# Editing an antibody Fv against ThiS

The target was the bacterial thiamine biosynthesis protein ThiS.

Target sequence: METVSVNGNIIEWTEGMTVRDVLNVMKYTFKLLIVDVNGEHVKRDQYDTYKVPKNSEVNVIHLMSGG

Starting Fv, numbered sequentially along each chain: VH: QVQLPESGPRLVKPSETLSLTCSVSGEYSSSSVTAFTWIRQHPGKGLEWIGNIDEYGDTDYSPSLKTRLTISIDTSKNQFYLRLNSATAADTAVYYCARRDWKLNRVTNGVEETEVWGQGTTVTVSS VL: DIVMTQSPLSLPVTPGEPASISCRSSQSLLDSNGYYNLDWYLQKPGQSPQLLIYLASNRASGVPDRFSGSGSGTYFTLKISRVEAEDVGVYYCMQDSESPYTFGQGTKVEIK

Structure prediction before any mutation:
């Protein structure tokens, strides 16, 4: 089974898996995030098109915007 | 240097709409995330969060103001806005806008935050 | 709503001495990232607020190292190791863990 690490949690990798797919699997529904894939910042307009390589390390930080 | 001057009418009649503009200077970064906040301070009182809007246009509003409140952004003009309908004397305050930026520091794996506030503008709601 | 309670509300200080302000929240400020979403602000007389500390313990850019934040759960402290005359003003804690985001009532620091 090929995998992706998301905040240290191992999930199954599937061919064509996007950042959006990763967020959906993790059930991350937060409005504002920092998403990093193997050291690269991924903006929200890329979530649906950025393909996550197998064996990637993904870091997701939930941002609180209260000021 | 980031600056956030607030502007708009300083006197608002009861029942009318309080409208403010925050003009944002400084550049957005592809390596950071940005959001904007409105805060107010009633005469002689502490700070009250009004609401915020992120760079993608998503908003979060104080429940006490939500039914009267609209926050919006025009990225082509580098401005974001506060609209508070049906103003009352209770809305008299100094209104501040603020910009927050978040960045992942890859050396520490920590979040770096910066925040800049405008100078504030006094709005008086009175007949 | 998370209630933020500061103590003391008034803090007369002598320059050169340490000062400490506490902030207690009505529930834990721990987020899903493992951070405590607690900020400290200073509003100097006649000025807008400025961020001093974010995520409970991180000094904002340009903030002198005499300021430090600490705490966890529901109890947080801002310390000034050696107060200077320019440190006068009202200090606020603020949580941005859960909307609506809320401030403490403020601590007025003034030279005695």
């Amino acid at each position: 089974m090929e995998t992706v690490s998301v905040n240290g949690n191992i999930i199954e990798w599937t061919e064509g898996m996007t950042v959006r797919d990763v967020l959906n699997v993790m059930k991350y529904t937060f409005k504002l995030l920092i998403v990093d894939v193997n050291g690269e910042h991924v903006k929200r307009d890329q979530y649906d098109t950025y393909k996550v390589p197998k064996n990637s390390e993904v870091n997701v930080i939930h941002l609180m915007s209260g000021g | 240097q980031v600056q956030l001057p607030e502007s708009g009418p300083r006197l608002v009649k009861p029942s009318e709409t309080l409208s403010l503009t925050c003009s944002v200077s400084g550049e957005y970064s592809s390596s950071s995330v940005t959001a904007f906040t409105w805060i107010r301070q009633h005469p002689g009182k502490g700070l009250e969060w009004i609401g915020n809007i992120d760079e993608y246009g998503d908003t979060d509003y104080s429940p006490s103001l939500k039914t009267r409140l609209t926050i919006s952004i025009d990225t082509s003009k580098n401005q974001f806005y506060l609209r508070l309908n049906s103003a009352t004397a209770a809305d008299t305050a100094v209104y501040y806008c603020a910009r927050r930026d978040w960045k992942l520091n890859r050396v520490t794996n920590g979040v770096e935050e910066t925040e800049v506030w405008g100078q504030g503008t006094t709005v008086t709601v009175s007949s | 709503d998370i209630v933020m309670t500061q103590s003391p509300l008034s803090l007369p200080v002598t320059p050169g001495e340490p000062a400490s302000i506490s902030c207690r929240s009505s529930q834990s400020l721990l987020d899903s990232n493992g951070y405590y979403n607690l900020d400290w602000y200073l509003q100097k007389p006649g000025q807008s607020p400025q961020l001093l500390i974010y995520l409970a313990s991180n000094r904002a850019s340009g903030v002198p190292d005499r300021f430090s934040g600490s705490g966890s759960g529901t109890y947080f402290t801002l310390k000034i190791s050696r107060v200077e005359a320019e440190d006068v003003g009202v200090y606020y804690c603020m949580q941005d863990s859960e909307s609506p985001y809320t401030f403490g009532q403020g601590t007025k620091v003034e030279i005695k």

All structures and binding outcomes described here were computed, not measured.

## Step 1: heavy-chain A35S

Relative to the starting design, the first reference, heavy-chain A35S seemed to leave predicted complex formation unaffected. In CDR-H1, Ala35 only grazed target Ser65, and serine grazed target Leu32 as well. The added hydroxyl apparently found no useful partner, and the edit was not kept.

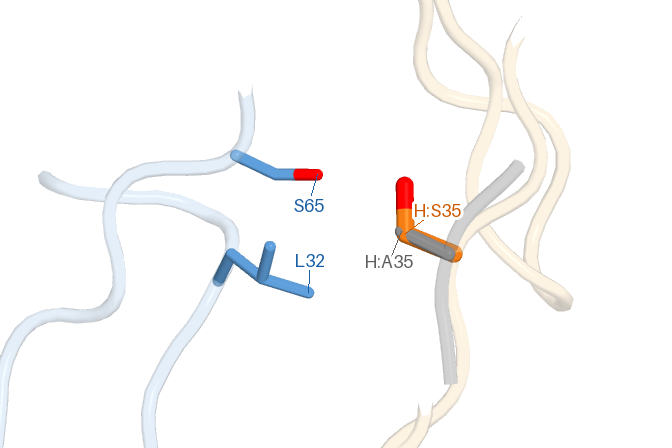
Heavy-chain A35S near target Leu32 and Ser65, with the old side chain gray, the new one orange and target residues blue. Throughout, dashed lines are the polar contacts of just the one model drawn; the text goes by what most predictions agree on, which may be fewer bonds.

## Step 2: heavy-chain V33M + D54Y + light-chain N33T

For this variant, predicted binding deteriorated. Heavy-chain Val33 had rested against target Leu32 and Leu63, and heavy-chain Asp54 against Leu32, while light-chain Asn33 had hydrogen-bonded to the backbone of target His62. The variant could not be placed reliably, so crowding by the larger methionine and tyrosine remained a guess. The reference stood.

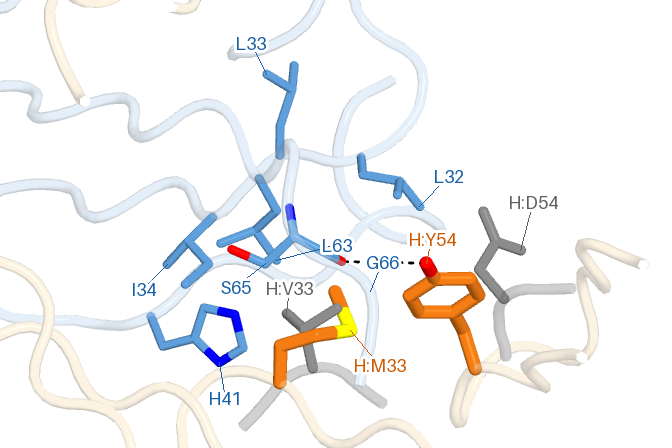
Heavy-chain V33M + D54Y, with target residues including Leu32, Ile34 and Leu63.

## Step 3: heavy-chain A35E + N52L + light-chain Y101G

With these edits, the modelled binder appeared to bind about as tightly. Heavy-chain Glu35 reached target Leu32, but heavy-chain Leu52 lacked asparagine's hydrogen bond to the target Ser65 backbone. Light-chain Gly101 exchanged tyrosine's packing against target Ser65 and Gly66 for a backbone hydrogen bond with Gly66. Gains and losses may have cancelled, and nothing was carried forward.

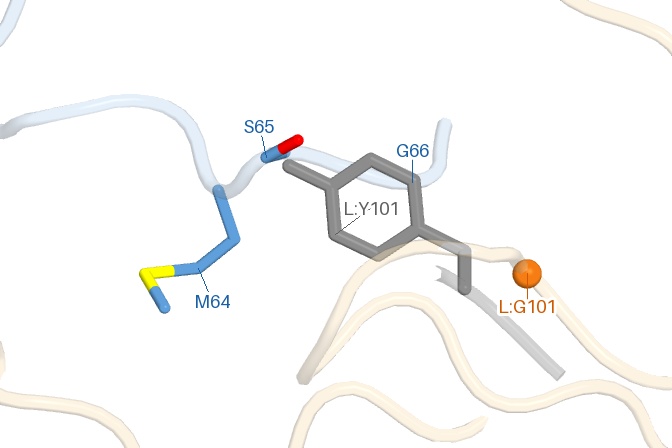
Light-chain Y101G beside target Met64, Ser65 and Gly66.

## Step 4: heavy-chain S31G + D58I

The computed binding outlook for heavy-chain S31G + D58I was likely negative. Ser31 had only brushed target His41, whereas Asp58 in CDR-H2 had formed a salt bridge with target Arg44. Isoleucine cannot pair with a charge, a plausible cost, but the edits came together and gave no trustworthy structure. Both were dropped.

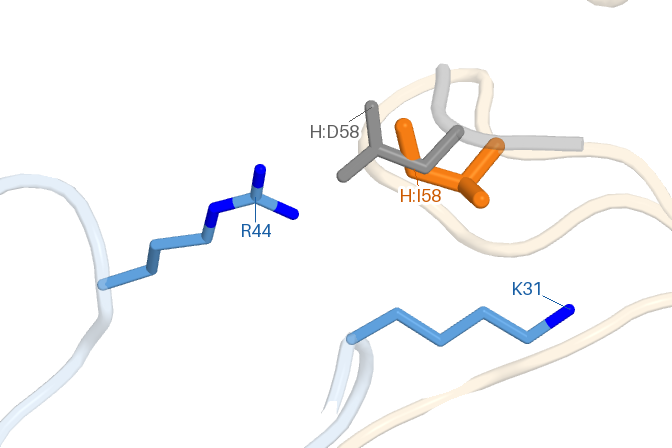
Heavy-chain D58I with target Lys31 and Arg44.

## Step 5: heavy-chain W102Y

In silico, heavy-chain W102Y was not expected to alter affinity. Trp102 in CDR-H3 had spanned target Leu32, Leu63 and Ser65, and the smaller tyrosine retained only Leu63. An aromatic ring against that leucine may have been sufficient. The reference kept its tryptophan.

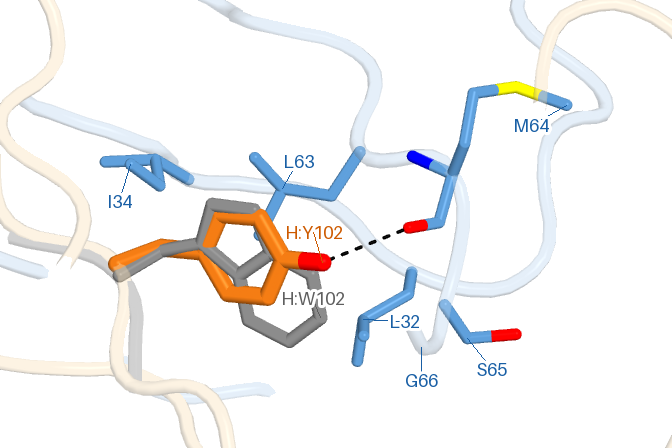
Heavy-chain W102Y among target residues including Leu32, Leu63 and Ser65.

## Step 6: light-chain S32V

Relative to the reference, light-chain S32V seemed to favor complex formation in the prediction. Ser32 in CDR-L1 had made only glancing contact with target Phe30 and His62, while valine settled against His62. Its branched, nonpolar side chain probably covered the histidine better than a small hydroxyl could. This variant became the reference.

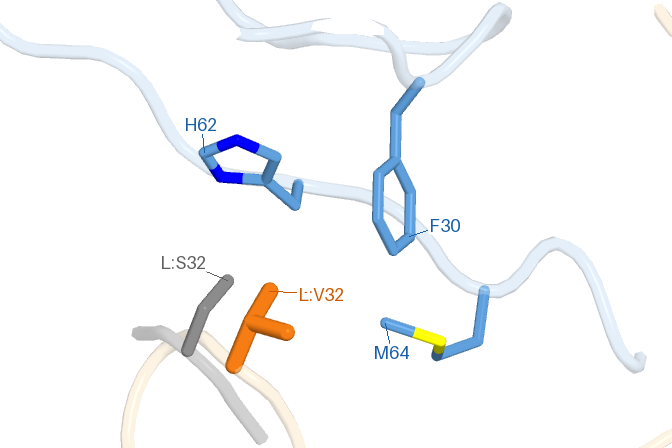
Light-chain S32V near target Phe30, His62 and Met64.

## Step 7: heavy-chain S32P

For the heavy-chain S32P variant, modelled binding deteriorated. Ser32 in CDR-H1 had made a backbone hydrogen bond to target Lys43; proline leaned on target His41 instead. Heavy-chain Ser30 also lost its backbone hydrogen bond to His41, and heavy-chain Tyr56 left target Leu32. Proline lacks an amide hydrogen and restricts the backbone, which may have disturbed the loop. The edit was discarded.

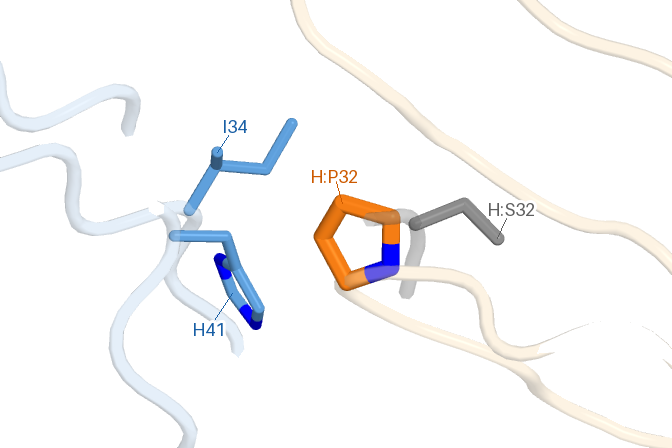
Heavy-chain S32P with target Ile34 and His41.

## Step 8: heavy-chain S30G + K103S + L104V

With these edits, the binder was predicted to bind less tightly. Gly30 lost the backbone hydrogen bond to target His41, Ser103 lost a faint contact with target Ile34, and Val104 touched Ile34 where leucine had met target Asp36. Heavy-chain Asp54 gained a salt bridge to target Arg44, but heavy-chain Glu55 lost its own to target Lys43. No single edit could be blamed, and none was kept.

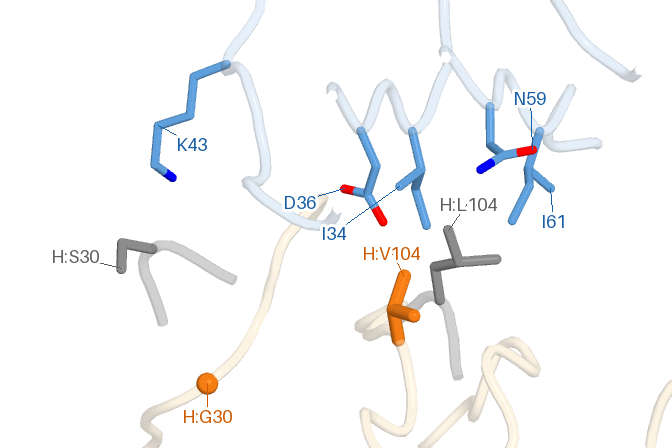
Heavy-chain L104V + S30G, with target residues including Ile34, Asp36 and Lys43.

## Step 9: heavy-chain E55F

The predicted binding outlook for heavy-chain E55F was likely negative. Glu55 in CDR-H2 had paired with target Lys43, whereas phenylalanine found no lasting partner. Nearby, heavy-chain Asp54 and Tyr56 slipped off target Leu32, although heavy-chain Trp102 gained contact there. The salt bridge probably helped seat this loop, and the reference retained Glu55.

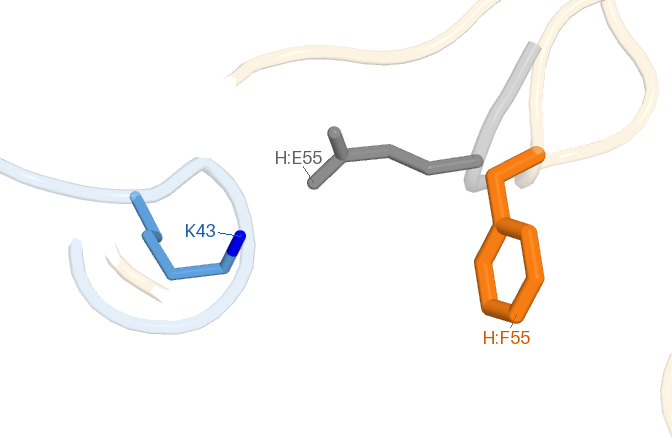
Heavy-chain E55F with target Lys43.

## Step 10: light-chain Y35W

In silico, light-chain Y35W was expected to leave affinity about the same. Tyr35 in CDR-L1 had just reached target Ile61, and the larger tryptophan lay more fully against it. The closer contact brought no evident benefit, for reasons the structure did not reveal. Tyrosine stayed.

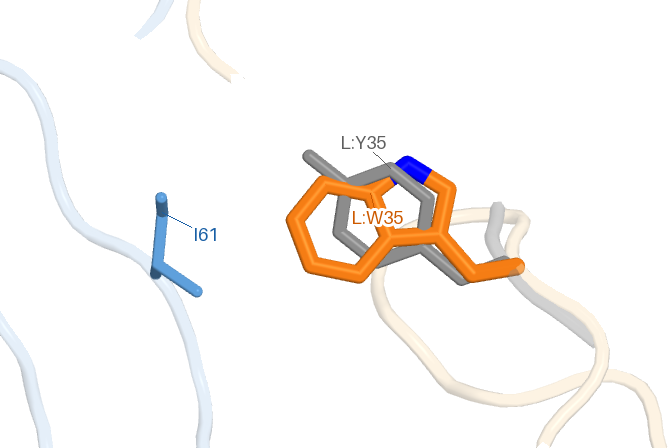
Light-chain Y35W beside target Ile61.

## Step 11: heavy-chain V111R

Relative to the reference, heavy-chain V111R seemed to disfavor modelled complex formation. Val111 in CDR-H3 had sat against target Ile61; arginine instead stretched across target Ile34 and Leu63. Placing a charge among nonpolar side chains, with no acidic partner, probably cost more than the new contacts returned. The edit was dropped.

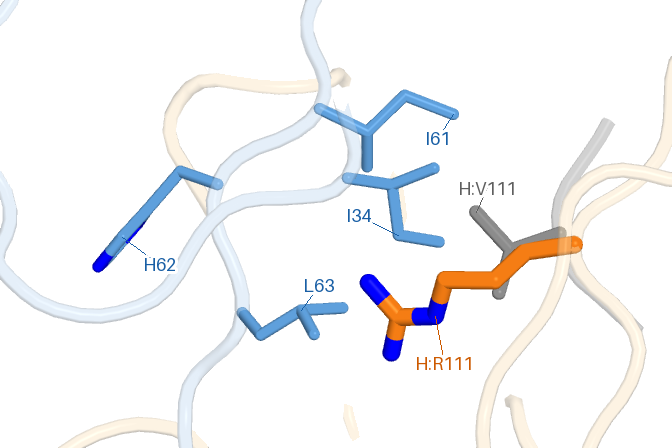
Heavy-chain V111R with target Ile34, Ile61, His62 and Leu63.

## Step 12: light-chain N33L

For the light-chain N33L variant, predicted binding deteriorated sharply. Asn33 in CDR-L1 had touched target His62 and hydrogen-bonded to its backbone. Leucine, similar in size, contacted target Tyr28, Ile61 and His62 but could not supply that bond. Because the edit stood alone, it suggested that the hydrogen bond mattered more than broader packing. The reference was unchanged.

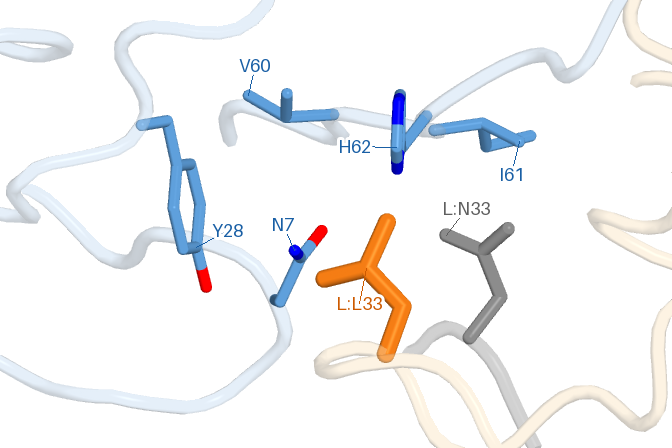
Light-chain N33L among target residues including Tyr28, Ile61 and His62.

## Step 13: heavy-chain D58N + light-chain D31E + N33D

With these edits, the modelled binder appeared to bind far less tightly. Heavy-chain Asp58 had touched target Lys31 and paired with target Arg44, while light-chain Asp31 and Asn33 had engaged target Met64 and His62, respectively. No dependable binding geometry emerged. Neutralizing Asp58 beside basic residues was one possible cause, echoing step 4, but it was not isolated. All were set aside.

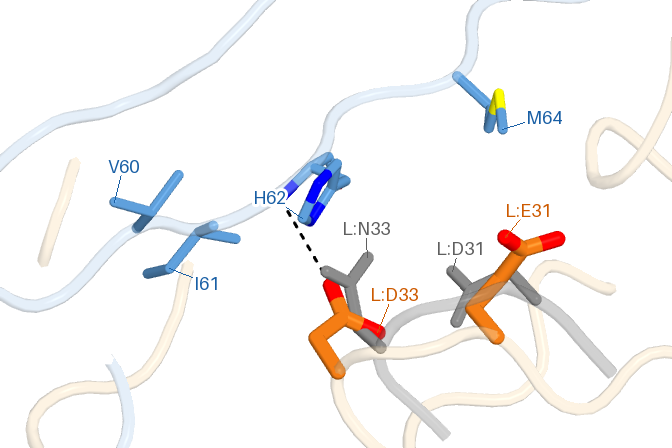
Light-chain N33D + D31E with target Val60, Ile61, His62 and Met64.

## Step 14: heavy-chain N52T + light-chain S97A

The computed binding outlook for this pair was strongly negative. Heavy-chain Thr52 preserved the hydrogen bond to the target Ser65 backbone, and light-chain Ala97 skimmed target Met64 as serine had. Heavy-chain Tyr56 left target Leu32, while packing was gained elsewhere. The contacts did not explain so large a decline. Neither edit was kept.

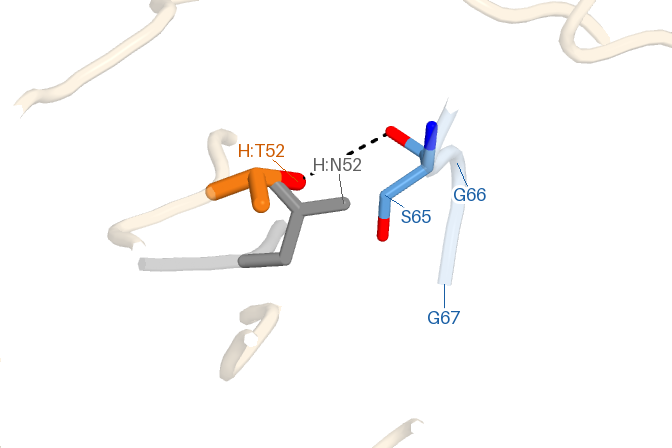
Heavy-chain N52T beside target Ser65, Gly66 and Gly67.

## Step 15: heavy-chain R100F + light-chain N33Y

In silico, this pair was expected to lower affinity. Heavy-chain Phe100 traded arginine's hydrogen bond to the target Gly67 backbone for contact with target Met64. Light-chain Tyr33 spread over target Tyr28, Phe30, Leu33, Val60 and His62 but lost the His62 backbone bond. The binder shifted, and heavy-chain Asn52 lost its bond to target Ser65. Bulky rings may have displaced polar anchors, and the reference stood.

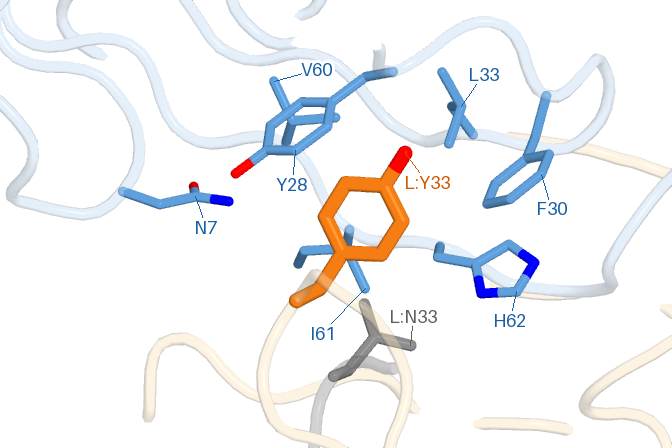
Light-chain N33Y among target residues including Tyr28, Phe30 and His62.

## Step 16: heavy-chain L104Y + light-chain N33D + S97F

Relative to the reference, these edits seemed to favor predicted complex formation. Heavy-chain Tyr104 kept leucine's contact with target Asp36, extended to target Asn59 and Ile61, and hydrogen-bonded to Asn59. Light-chain Asp33 retained the bond to the target His62 backbone and added one to its side chain. In CDR-L3, light-chain Phe97 lay against target Met64, which serine had scarcely reached.

Each change could have helped, so none earned sole credit. N33D had also appeared in step 13, a reminder that a group's outcome need not apply to each member. This variant became the reference.

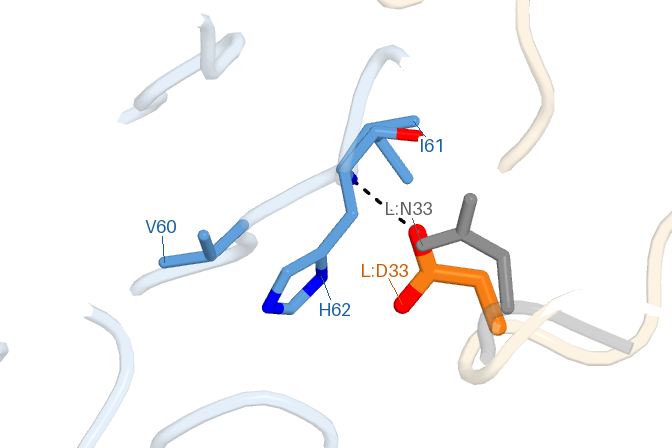
Light-chain N33D with target Val60, Ile61 and His62.

## Step 17: heavy-chain Y104E + light-chain Y35W

For this variant, computed binding deteriorated greatly. Heavy-chain Glu104 lost tyrosine's contacts with target Asp36 and Asn59 and hardly reached target Ile61, while light-chain Trp35 lost steady contact with Ile61. Heavy-chain Tyr56 also lost its hydrogen bond to the target Arg44 backbone. Since Y35W had been neutral in an earlier background, suspicion fell on glutamate, perhaps repelled by target Asp36. Both edits were discarded.

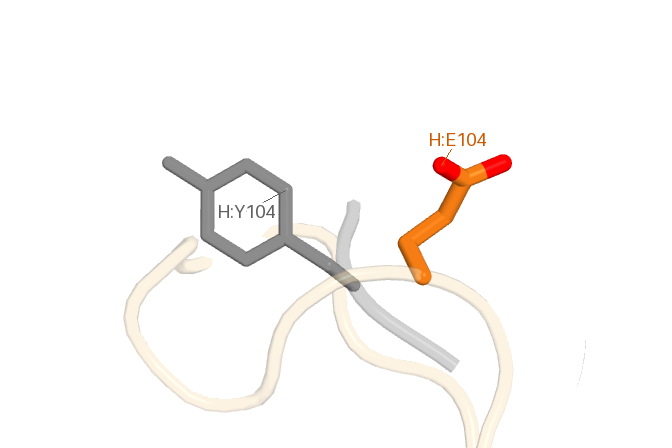
Heavy-chain Y104E, with the old binder laid onto the new pose and no target residue close enough to draw.

## Step 18: heavy-chain R106H + light-chain D31N

With this pair, the binder was predicted to bind more tightly. Heavy-chain His106 stayed against target Gly39 but gave up arginine's salt bridges to target Asp36 and Glu57. Light-chain Asn31 met target Gly66, where aspartate had met Met64.

Elsewhere, heavy-chain Asn52 reached target Met64, heavy-chain Asp54 paired with target Arg44, and heavy-chain Tyr56 met target Asp45. The latter two left target Leu32, and heavy-chain Tyr104 lost its hydrogen bond to target Asn59. The rearrangement may have outweighed the losses, though neither edit was tested alone. Both were carried forward.

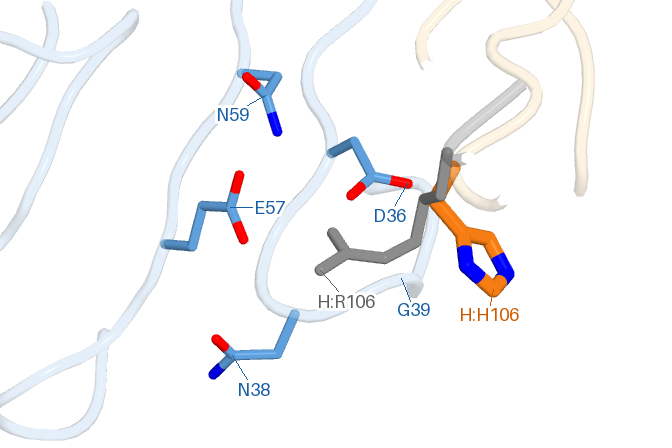
Heavy-chain R106H with target residues including Asp36, Gly39 and Glu57.

## The resulting design

The best design combined heavy-chain L104Y + R106H with light-chain D31N + S32V + N33D + S97F. It was predicted to bind far better than the start, with a confidently modelled interface.

Final sequence: VH: QVQLPESGPRLVKPSETLSLTCSVSGEYSSSSVTAFTWIRQHPGKGLEWIGNIDEYGDTDYSPSLKTRLTISIDTSKNQFYLRLNSATAADTAVYYCARRDWKYNHVTNGVEETEVWGQGTTVTVSS VL: DIVMTQSPLSLPVTPGEPASISCRSSQSLLNVDGYYNLDWYLQKPGQSPQLLIYLASNRASGVPDRFSGSGSGTYFTLKISRVEAEDVGVYYCMQDFESPYTFGQGTKVEIK

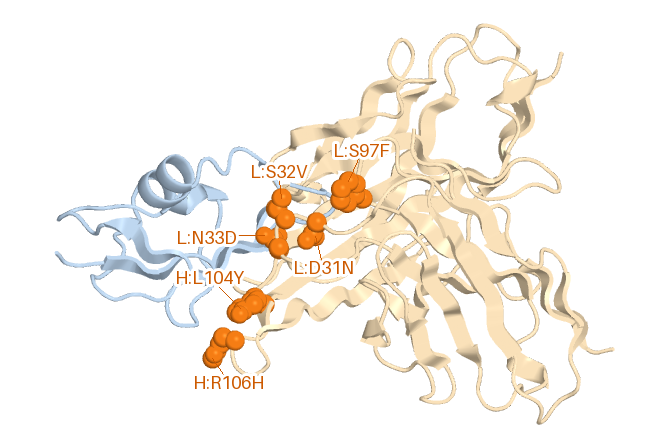
The whole final complex, with the target pale blue, the binder pale orange and side chains that differ from the start as orange spheres.

## What the predictions favored against ThiS

The predictions favored nonpolar cover for target Leu32, Ile34, Ile61 and Leu63, supplied by compact heavy-chain Val33 and Val111 and aromatic heavy-chain Trp102 and Tyr104. Tyrosine was also tolerated at position 102. Beside this patch, they favored acidic heavy-chain Asp54, Glu55 and Asp58 facing target Lys31, Lys43 and Arg44, although only Glu55 was tested alone.

At target His62, the preferred designs had light-chain Val32 for packing and a short hydrogen-bonding side chain, asparagine or aspartate, at light-chain position 33. Light-chain Asn31, Asp96, Phe97 and Tyr101 held the target's tail from Met64 to Gly66 through packing and backbone hydrogen bonds. Salt bridges from heavy-chain position 106 appeared dispensable.

Single edits argued against proline at heavy-chain 32, phenylalanine at heavy-chain 55, arginine at heavy-chain 111 and especially leucine at light-chain 33. Grouped edits cast less certain doubt on neutralizing heavy-chain Asp58 or placing an acid at heavy-chain 104. Added packing was favored in designs that preserved the hydrogen bond to the target His62 backbone, and did not make up for its loss.